Client: A tyrosine set among lysines and arginines marks this mostly helical site on small ribosomal subunit protein uS15c.

The target sequence is: MIKNIVISFEEQKEESRGSVEFQVFSFTNKIRRLTSHLELHRKDYLSQRGLRKILGKRQRLLAYLSKKNRVRYKELINQLNIRELKTR

The starting minibinder, of 91 residues, is: GMSRADKILEGLEEIYIEAVEVRELAEKAGDDDDVEDAEDVMYMYAWWYNEIANDPEKDEDLLHLAEEFLAGDNIYTKEEVEEYYAAKAAQ

Predicted structure:
Amino acid sequence: MIKNIVISFEEQKEESRGSVEFQVFSFTNKIRRLTSHLELHRKDYLSQRGLRKILGKRQRLLAYLSKKNRVRYKELINQLNIRELKTR
Amino acid sequence: GMSRADKILEGLEEIYIEAVEVRELAEKAGDDDDVEDAEDVMYMYAWWYNEIANDPEKDEDLLHLAEEFLAGDNIYTKEEVEEYYAAKAAQ
């Protein structure tokens, strides 16, 4: 991965890396890492708080995508094996 | 006063700058996963900034979502990150 190049706003590839789908993908990866970490470090309350914040952000992004484009939403949750949002 | 969109853009820029600082601290700590996470935050908030700054119609759903992200639902505060890496360096 190219660590120091990623802050450029001028590259077209960076647009896709910032997309709603990529944000959800990134949150999903971090949720998995924090969940595994917390299995070994159950009293790490900072990481527990961070995990809850990330879960909330991912849920809000998914709700936004579901409203804006249900086809993209369905495809994303299937690709990432995420539980479907309650509609009520 | 500042418009709703201008307040959101200012907040998005502040979080982008904080993510740059987090990336630098993670790099010093040699934590490649944290470097990547900080870079993802940088890309995310750049996307939010550009979508809002360049949208002449200002999508209400997008503005509302950005406000929810800014309302203290950040993954970590700068202080929390500094404390975390300070404790990690003391190992």
């Amino acid at each position: 991965m190219i660590k120091n190049i990623v802050i450029s706003f001028e590259e077209q590839k960076e647009e896709s890396r910032g997309s709603v789908e990529f944000q959800v993908f990134s949150f999903t990866n971090k949720i998995r890492r924090l969940t595994s970490h917390l299995e070994l470090h159950r009293k790490d309350y900072l990481s527990q708080r961070g995990l809850r914040k990330i879960l909330g952000k991912r849920q809000r992004l998914l709700a936004y995508l579901s409203k804006k484009n249900r086809v993209r939403y369905k495809e994303l949750i299937n690709q990432l094996n995420i539980r479907e949002l309650k509609t009520r | 006063g500042m418009s709703r969109a201008d307040k959101i853009l200012e907040g998005l820029e502040e979080i982008y700058i904080e993510a740059v600082e987090v990336r630098e601290l993670a790099e010093k700590a040699g934590d490649d996963d944290d470097v990547e996470d900080a870079e993802d935050v940088m890309y995310m908030y750049a996307w939010w900034y550009n979508e809002i700054a360049n949208d002449p119609e200002k999508d209400e759903d997008l503005l509302h979502l950005a406000e929810e992200f800014l309302a203290g639902d950040n993954i970590y505060t700068k202080e929390e990150v500094e404390e975390y890496y300070a404790a990690k360096a003391a190992q």

Consultant: The structures and binding effects are computed rather than measured, so they may be mistaken. Each trial is compared with the parent, meaning the best design so far.

Client: What comes of leucine in place of Phe69, in the binder's third helix?

Consultant: Predicted binding is weaker, so the parent stays. Phe69 rests against the target's Phe27, Lys57 and Leu61, whereas the variant has no reliable pose. The smaller side chain may fill that space less well in this parent.

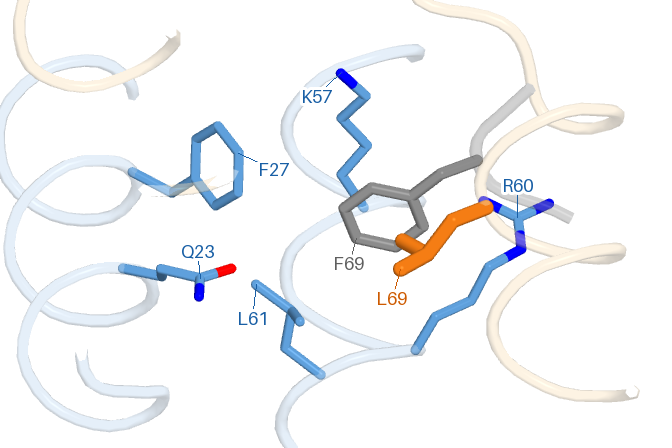
Leucine in place of Phe69, with the old side chain gray, the new one orange, and target residues including Phe27, Lys57 and Leu61 blue. Each close-up shows one of several predicted models, with close polar atoms joined by dashes; the text counts only contacts that most of the models share.

Client: And alanine in place of Asp73, in a binder loop?

Consultant: Predicted affinity is about the same, and the edit is not kept. Asp73 only grazes the target's Lys53 and Lys57, so it probably contributes little. Alanine makes no lasting contact, and binder Asp37 loses its salt bridge to target Lys30.

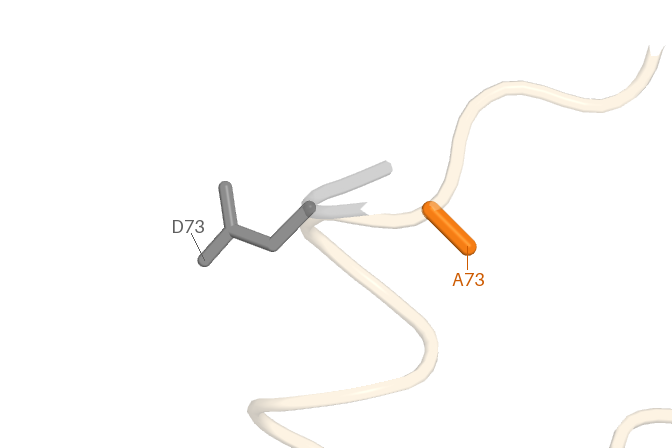
Alanine in place of Asp73, with the old binder laid onto the new pose and no target residue near enough to draw.

Client: What about histidine in place of Arg23, in the first helix, with phenylalanine in place of Asp61, in the third?

Consultant: The pair is predicted to be damaging and is dropped. No dependable pose emerges. Arg23 has no regular partner on the target, while Asp61 lies against target Tyr64 and forms a salt bridge with Lys67. Losing that charge pairing is the likelier cause, though neither edit is isolated.

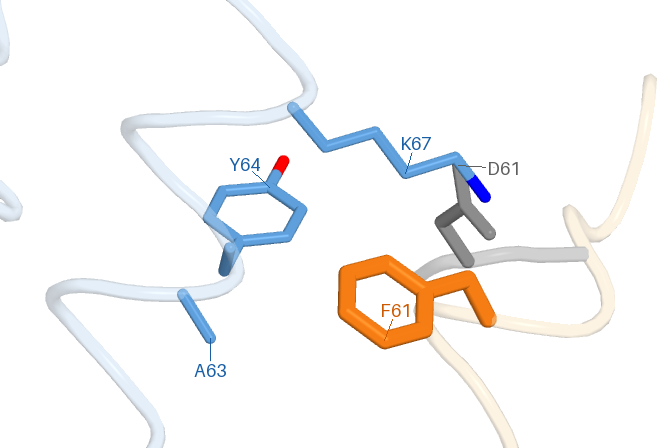
Phenylalanine in place of Asp61, beside target Ala63, Tyr64 and Lys67.

Client: How does threonine in place of Leu62, in the third helix, fare?

Consultant: It is predicted to be tolerated, without a gain, so the parent stands. Leucine's packing against target Tyr64 gives way to a hydrogen bond. The pose shifts, bringing binder Trp48 onto Tyr64 and binder Leu65 onto target Leu61, which may compensate.

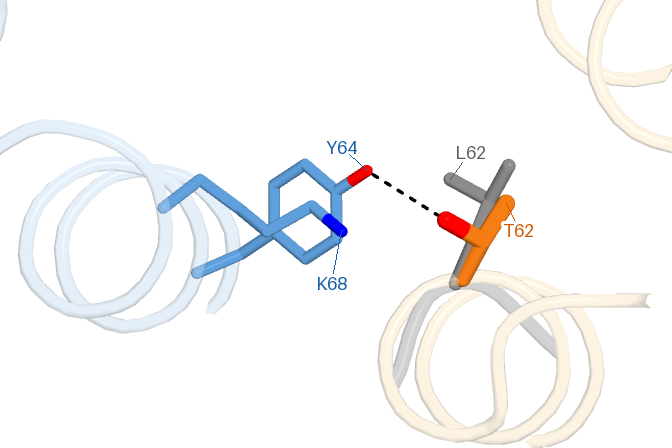
Threonine in place of Leu62, with target Tyr64 and Lys68.

Client: Back in the loop, what does glycine in place of Asp73 do?

Consultant: The modelled interaction gets stronger, and this becomes the parent. Glycine only brushes target Lys57, while elsewhere binder Tyr16 settles against target Ile5. Since alanine also removes the charge but brings no benefit, glycine's backbone freedom is a plausible explanation.

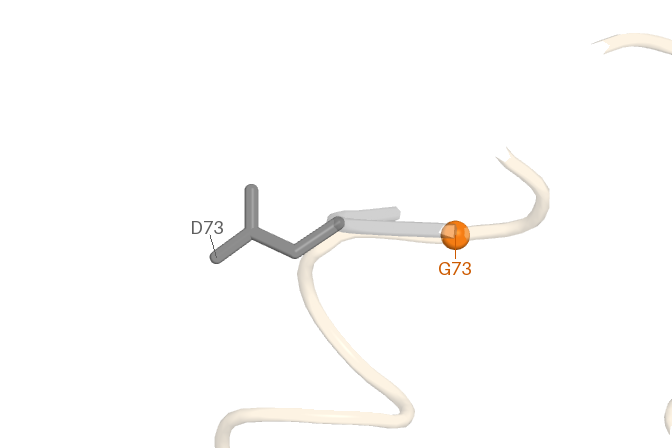
Glycine in place of Asp73, with the old binder overlaid on the new pose and no target residue within drawing range.

Client: Suppose we take phenylalanine in place of Tyr43, in the second helix, with leucine in place of Phe69?

Consultant: Predicted affinity is lower, and neither edit is kept. Phe43 still lies against target Arg17 and adds Phe9. Leu69 keeps the packing and backbone hydrogen bond with target Lys57 but misses Phe27 and Leu61. That lost hydrophobic contact may matter, although the edits' effects cannot be separated.

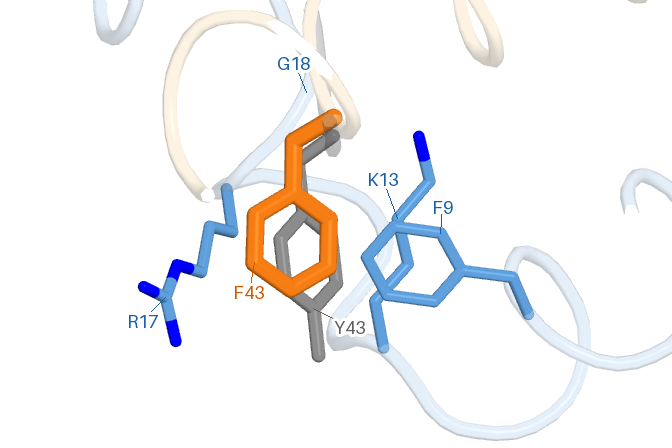
Phenylalanine in place of Tyr43, near target Phe9, Lys13, Arg17 and Gly18.

Client: What happens with lysine in place of Leu65 and serine in place of Glu68, both in the third helix?

Consultant: Predicted binding is far weaker, so the parent stays. Leu65 sits against target Arg60 and Tyr64, and Glu68 forms a salt bridge with Arg60; the variant cannot be placed with confidence. Removing an acid while adding a positive charge beside that arginine probably turns attraction into repulsion.

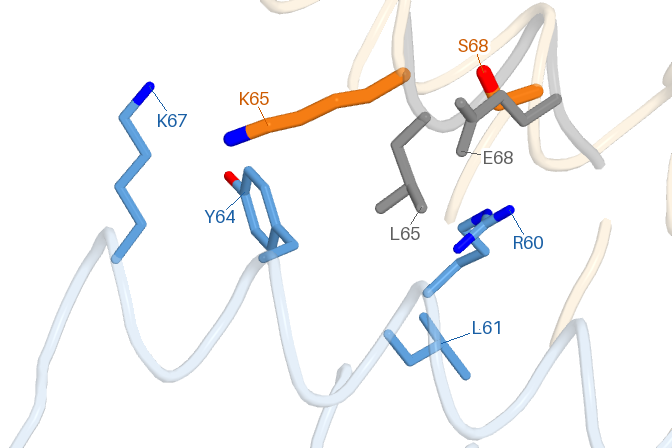
Lysine in place of Leu65 and serine in place of Glu68, laid onto the earlier pose beside target Arg60, Leu61, Tyr64 and Lys67.

Client: And asparagine in place of Phe69, with glutamine in place of Glu80 in the fourth helix?

Consultant: The modelled interaction is essentially unchanged, and the pair is not adopted. Asn69 trades the ring's packing for a further hydrogen bond to target Lys57. Gln80 stays against target Leu46 but loses the salt bridge to Arg49. Binder Leu65 now reaches target Leu61, perhaps covering for the missing ring.

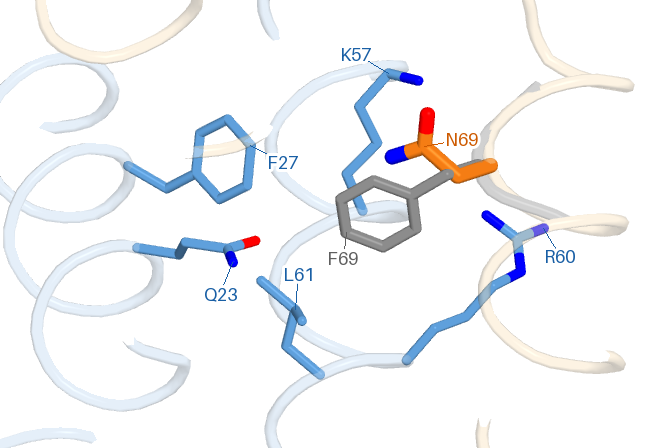
Asparagine in place of Phe69, among target residues including Phe27, Lys57 and Leu61.

Client: What of aspartate in place of Ile17, in the first helix, with leucine in place of Asp34, in the second?

Consultant: Together they are predicted to be advantageous, and both enter the parent. Ile17's contact with target Met1 disappears, and neither new residue steadily touches the target, so their own contacts don't explain the result. The effect may be indirect: binder Asp40 gains a salt bridge to target Lys30, and binder Ile75 meets target Phe27.

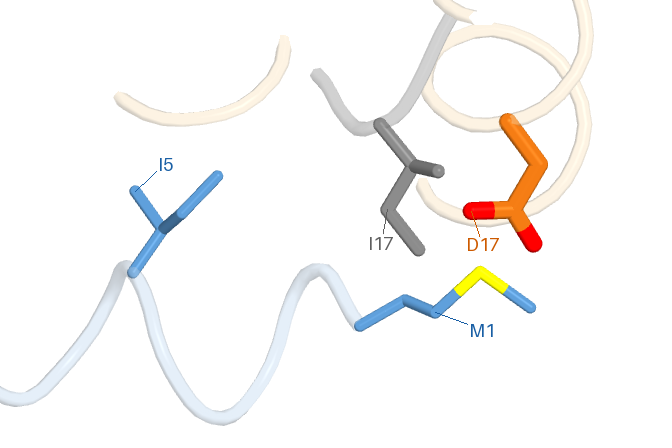
Aspartate in place of Ile17, with target Met1 and Ile5.

Client: How about asparagine in place of Phe69, now with threonine in place of Tyr76 in the loop?

Consultant: The modelled interaction gets weaker, and both are discarded. Asn69 retains only the backbone hydrogen bond to target Lys57. Tyr76 covers target Leu46 and Gly50, which the shorter threonine fails to hold, and binder Tyr84 also leaves Leu46. Asparagine's earlier tolerance points toward the missing tyrosine, but that trial had a different parent and partner edit.

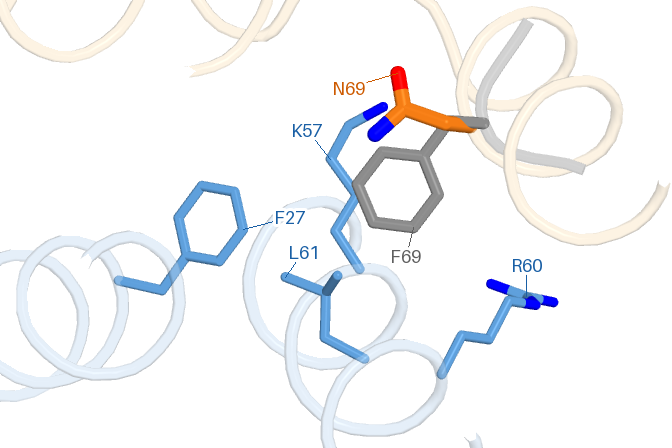
Asparagine in place of Phe69, facing target Phe27, Lys57, Arg60 and Leu61.

Client: What does glutamine in place of Leu65 do by itself?

Consultant: Predicted affinity is lower, so leucine stays. Glutamine keeps the contact with target Tyr64 but not Arg60, and the binder's Asp59 and Asp61 both lose hold of Tyr64. Added packing by binder Trp48 apparently cannot make up for this, suggesting that position 65 suits a hydrophobic side chain.

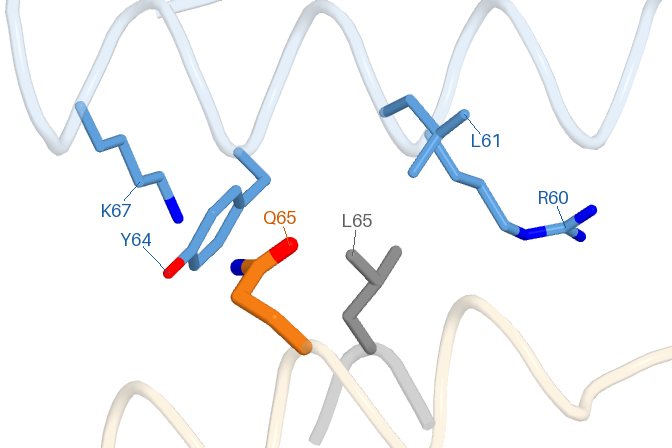
Glutamine in place of Leu65, with target Arg60, Leu61, Tyr64 and Lys67.

Client: And tyrosine in place of Gly72, at the end of the third helix?

Consultant: That edit is predicted to be damaging and is left out. Glycine just skims target Lys53, while tyrosine lies against Gly56 and Lys57. However, binder Phe69 loses its backbone hydrogen bond to Lys57, and binder Ile75 comes off target Phe27. The added bulk seems to disturb its neighbours' fit.

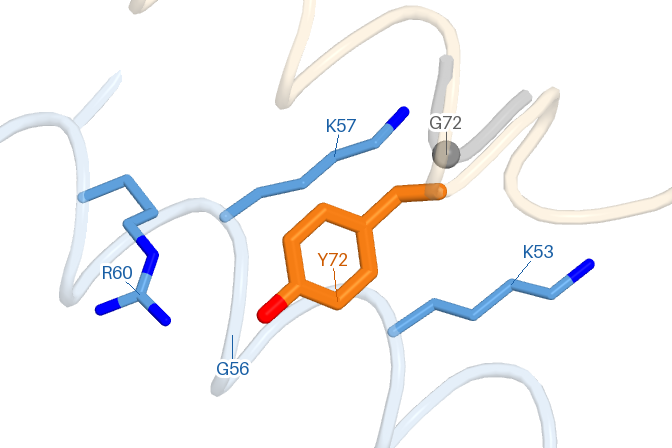
Tyrosine in place of Gly72, beside target Gly56, Lys57 and Arg60.

Client: What follows from aspartate in place of Glu36, in the second helix, and aspartate in place of Glu68?

Consultant: Predicted binding holds about level, and the parent is retained. Position 36 goes from no steady contact to a glancing one with target Lys30. Asp68 preserves both the packing and the salt bridge with target Arg60, so either length of acid appears to serve.

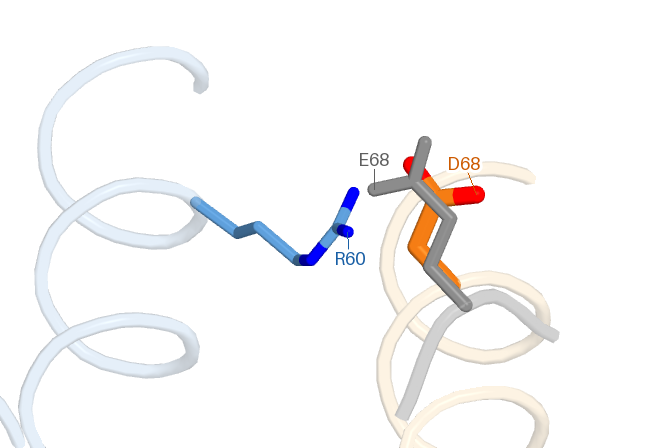
Aspartate in place of Glu68, with target Arg60.

Client: Then tyrosine in place of Asp37, in the second helix, with tryptophan in place of Glu68?

Consultant: Predicted binding is weaker, and the pair is set aside. Asp37 forms salt bridges with target Lys30 and Arg33, whereas tyrosine finds no stable partner. Trp68 spreads over target Gly56, Lys57 and Arg60 but cannot pair with the arginine's charge. Binder Asp40 also loses its bridge to Lys30. The extra packing probably fails to repay the lost electrostatic attraction.

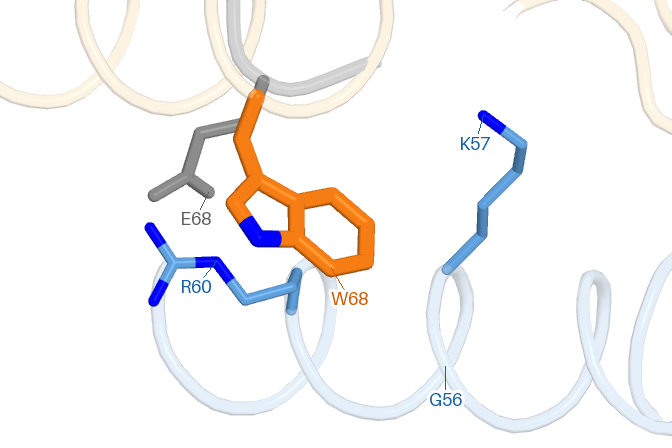
Tryptophan in place of Glu68, alongside target Gly56, Lys57 and Arg60.

Client: What about glutamate in place of Asp40, in the second helix, with leucine in place of Phe69?

Consultant: Predicted affinity is higher, and both edits are carried forward. Glu40 keeps the salt bridge to target Lys30 but gives up Arg17 and Ser26. Leu69 holds target Lys57 and Leu61 while releasing Phe27 and Arg60. Elsewhere, the binder's Tyr45 and Trp47 gain hydrogen bonds to target Lys57 and Ser19 respectively, and binder Leu65 reaches Leu61. Given leucine's earlier setbacks, its effect probably depends on its surroundings, and neither edit can take the credit alone.

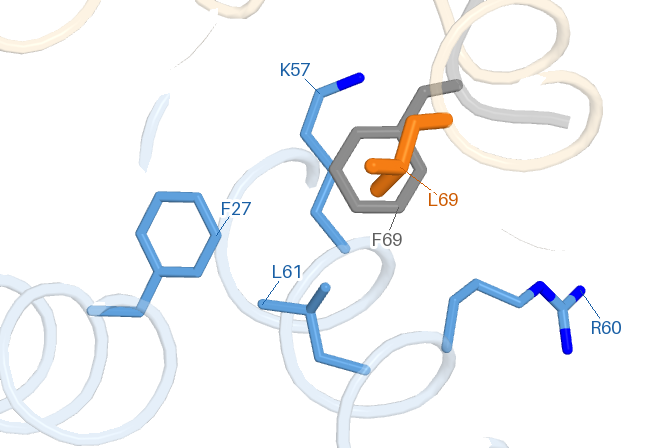
Leucine in place of Phe69, with target Phe27, Lys57, Arg60 and Leu61.

Client: And lysine in place of Leu69, with isoleucine in place of Gly73?

Consultant: The modelled interaction gets much weaker, so the parent stands. Both original residues make backbone hydrogen bonds with target Lys57, and Leu69 also nestles against Leu61. The variant has no trustworthy pose. Lysine may be repelled by this basic patch, and branched isoleucine may strain the loop.

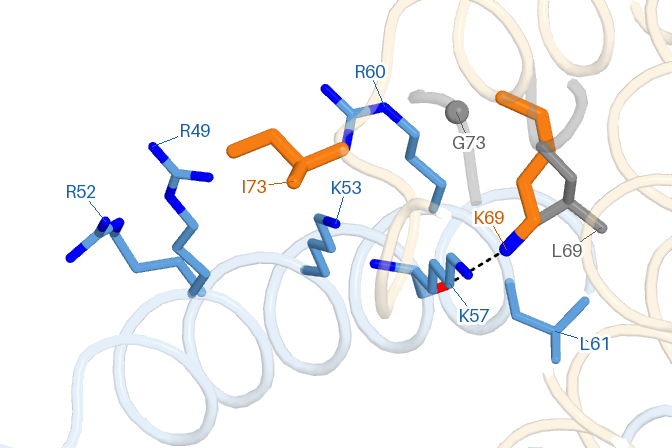
Lysine in place of Leu69 and isoleucine in place of Gly73, near target residues including Lys53, Lys57, Arg60 and Leu61.

Client: Which design comes out best overall?

Consultant: The one carrying Asp17, Leu34, Glu40, Leu69 and Gly73. Its predicted binding is far stronger than the starting design's, and its interface is modelled with confidence.

Its sequence is: GMSRADKILEGLEEIYDEAVEVRELAEKAGDDDLVEDAEEVMYMYAWWYNEIANDPEKDEDLLHLAEELLAGGNIYTKEEVEEYYAAKAAQ

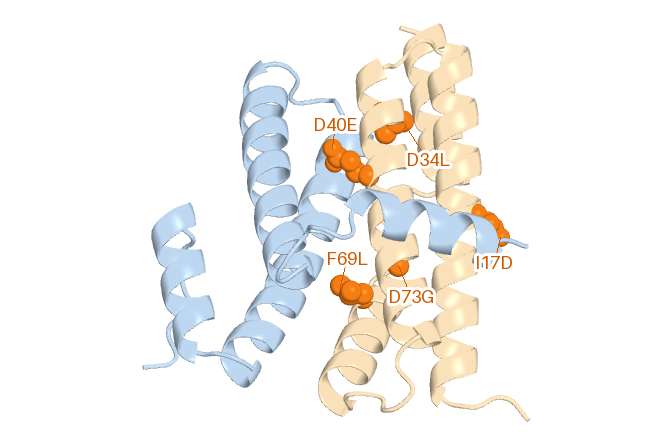
The whole final complex, with the target pale blue, the binder pale orange and side chains that differ from the start as orange spheres.

Client: So what does this target want from a binder?

Consultant: The predictions favor a hydrophobic centre bordered by acids. Binder Asp37 and Glu40 pair with target Lys30, with Asp37 also reaching Arg33. Binder Asp59 and Asp61 meet the target's Lys67 and Lys68 patch, and either acid at binder position 68 suits target Arg60.

Between them, binder Leu65 covers target Arg60, Leu61 and Tyr64, while binder Ile75 and Tyr76 span target Phe27, Ile54, Gly50 and Leu46. The binder's Met44, Trp47 and Trp48 sit around target Ser19 and Gln23, though no trial tests them.

Glycine is favored at binder positions 72 and 73, where the backbone approaches target Lys53 and Lys57. Position 69 depends on context, accepting phenylalanine, leucine or asparagine in particular combinations, and the pair at 17 and 34 appears to help without direct contact. The predictions argue against adding positive charge opposite the target's basic residues, trading salt-bridging acids for aromatics, making position 65 polar, or crowding the turn after the third helix.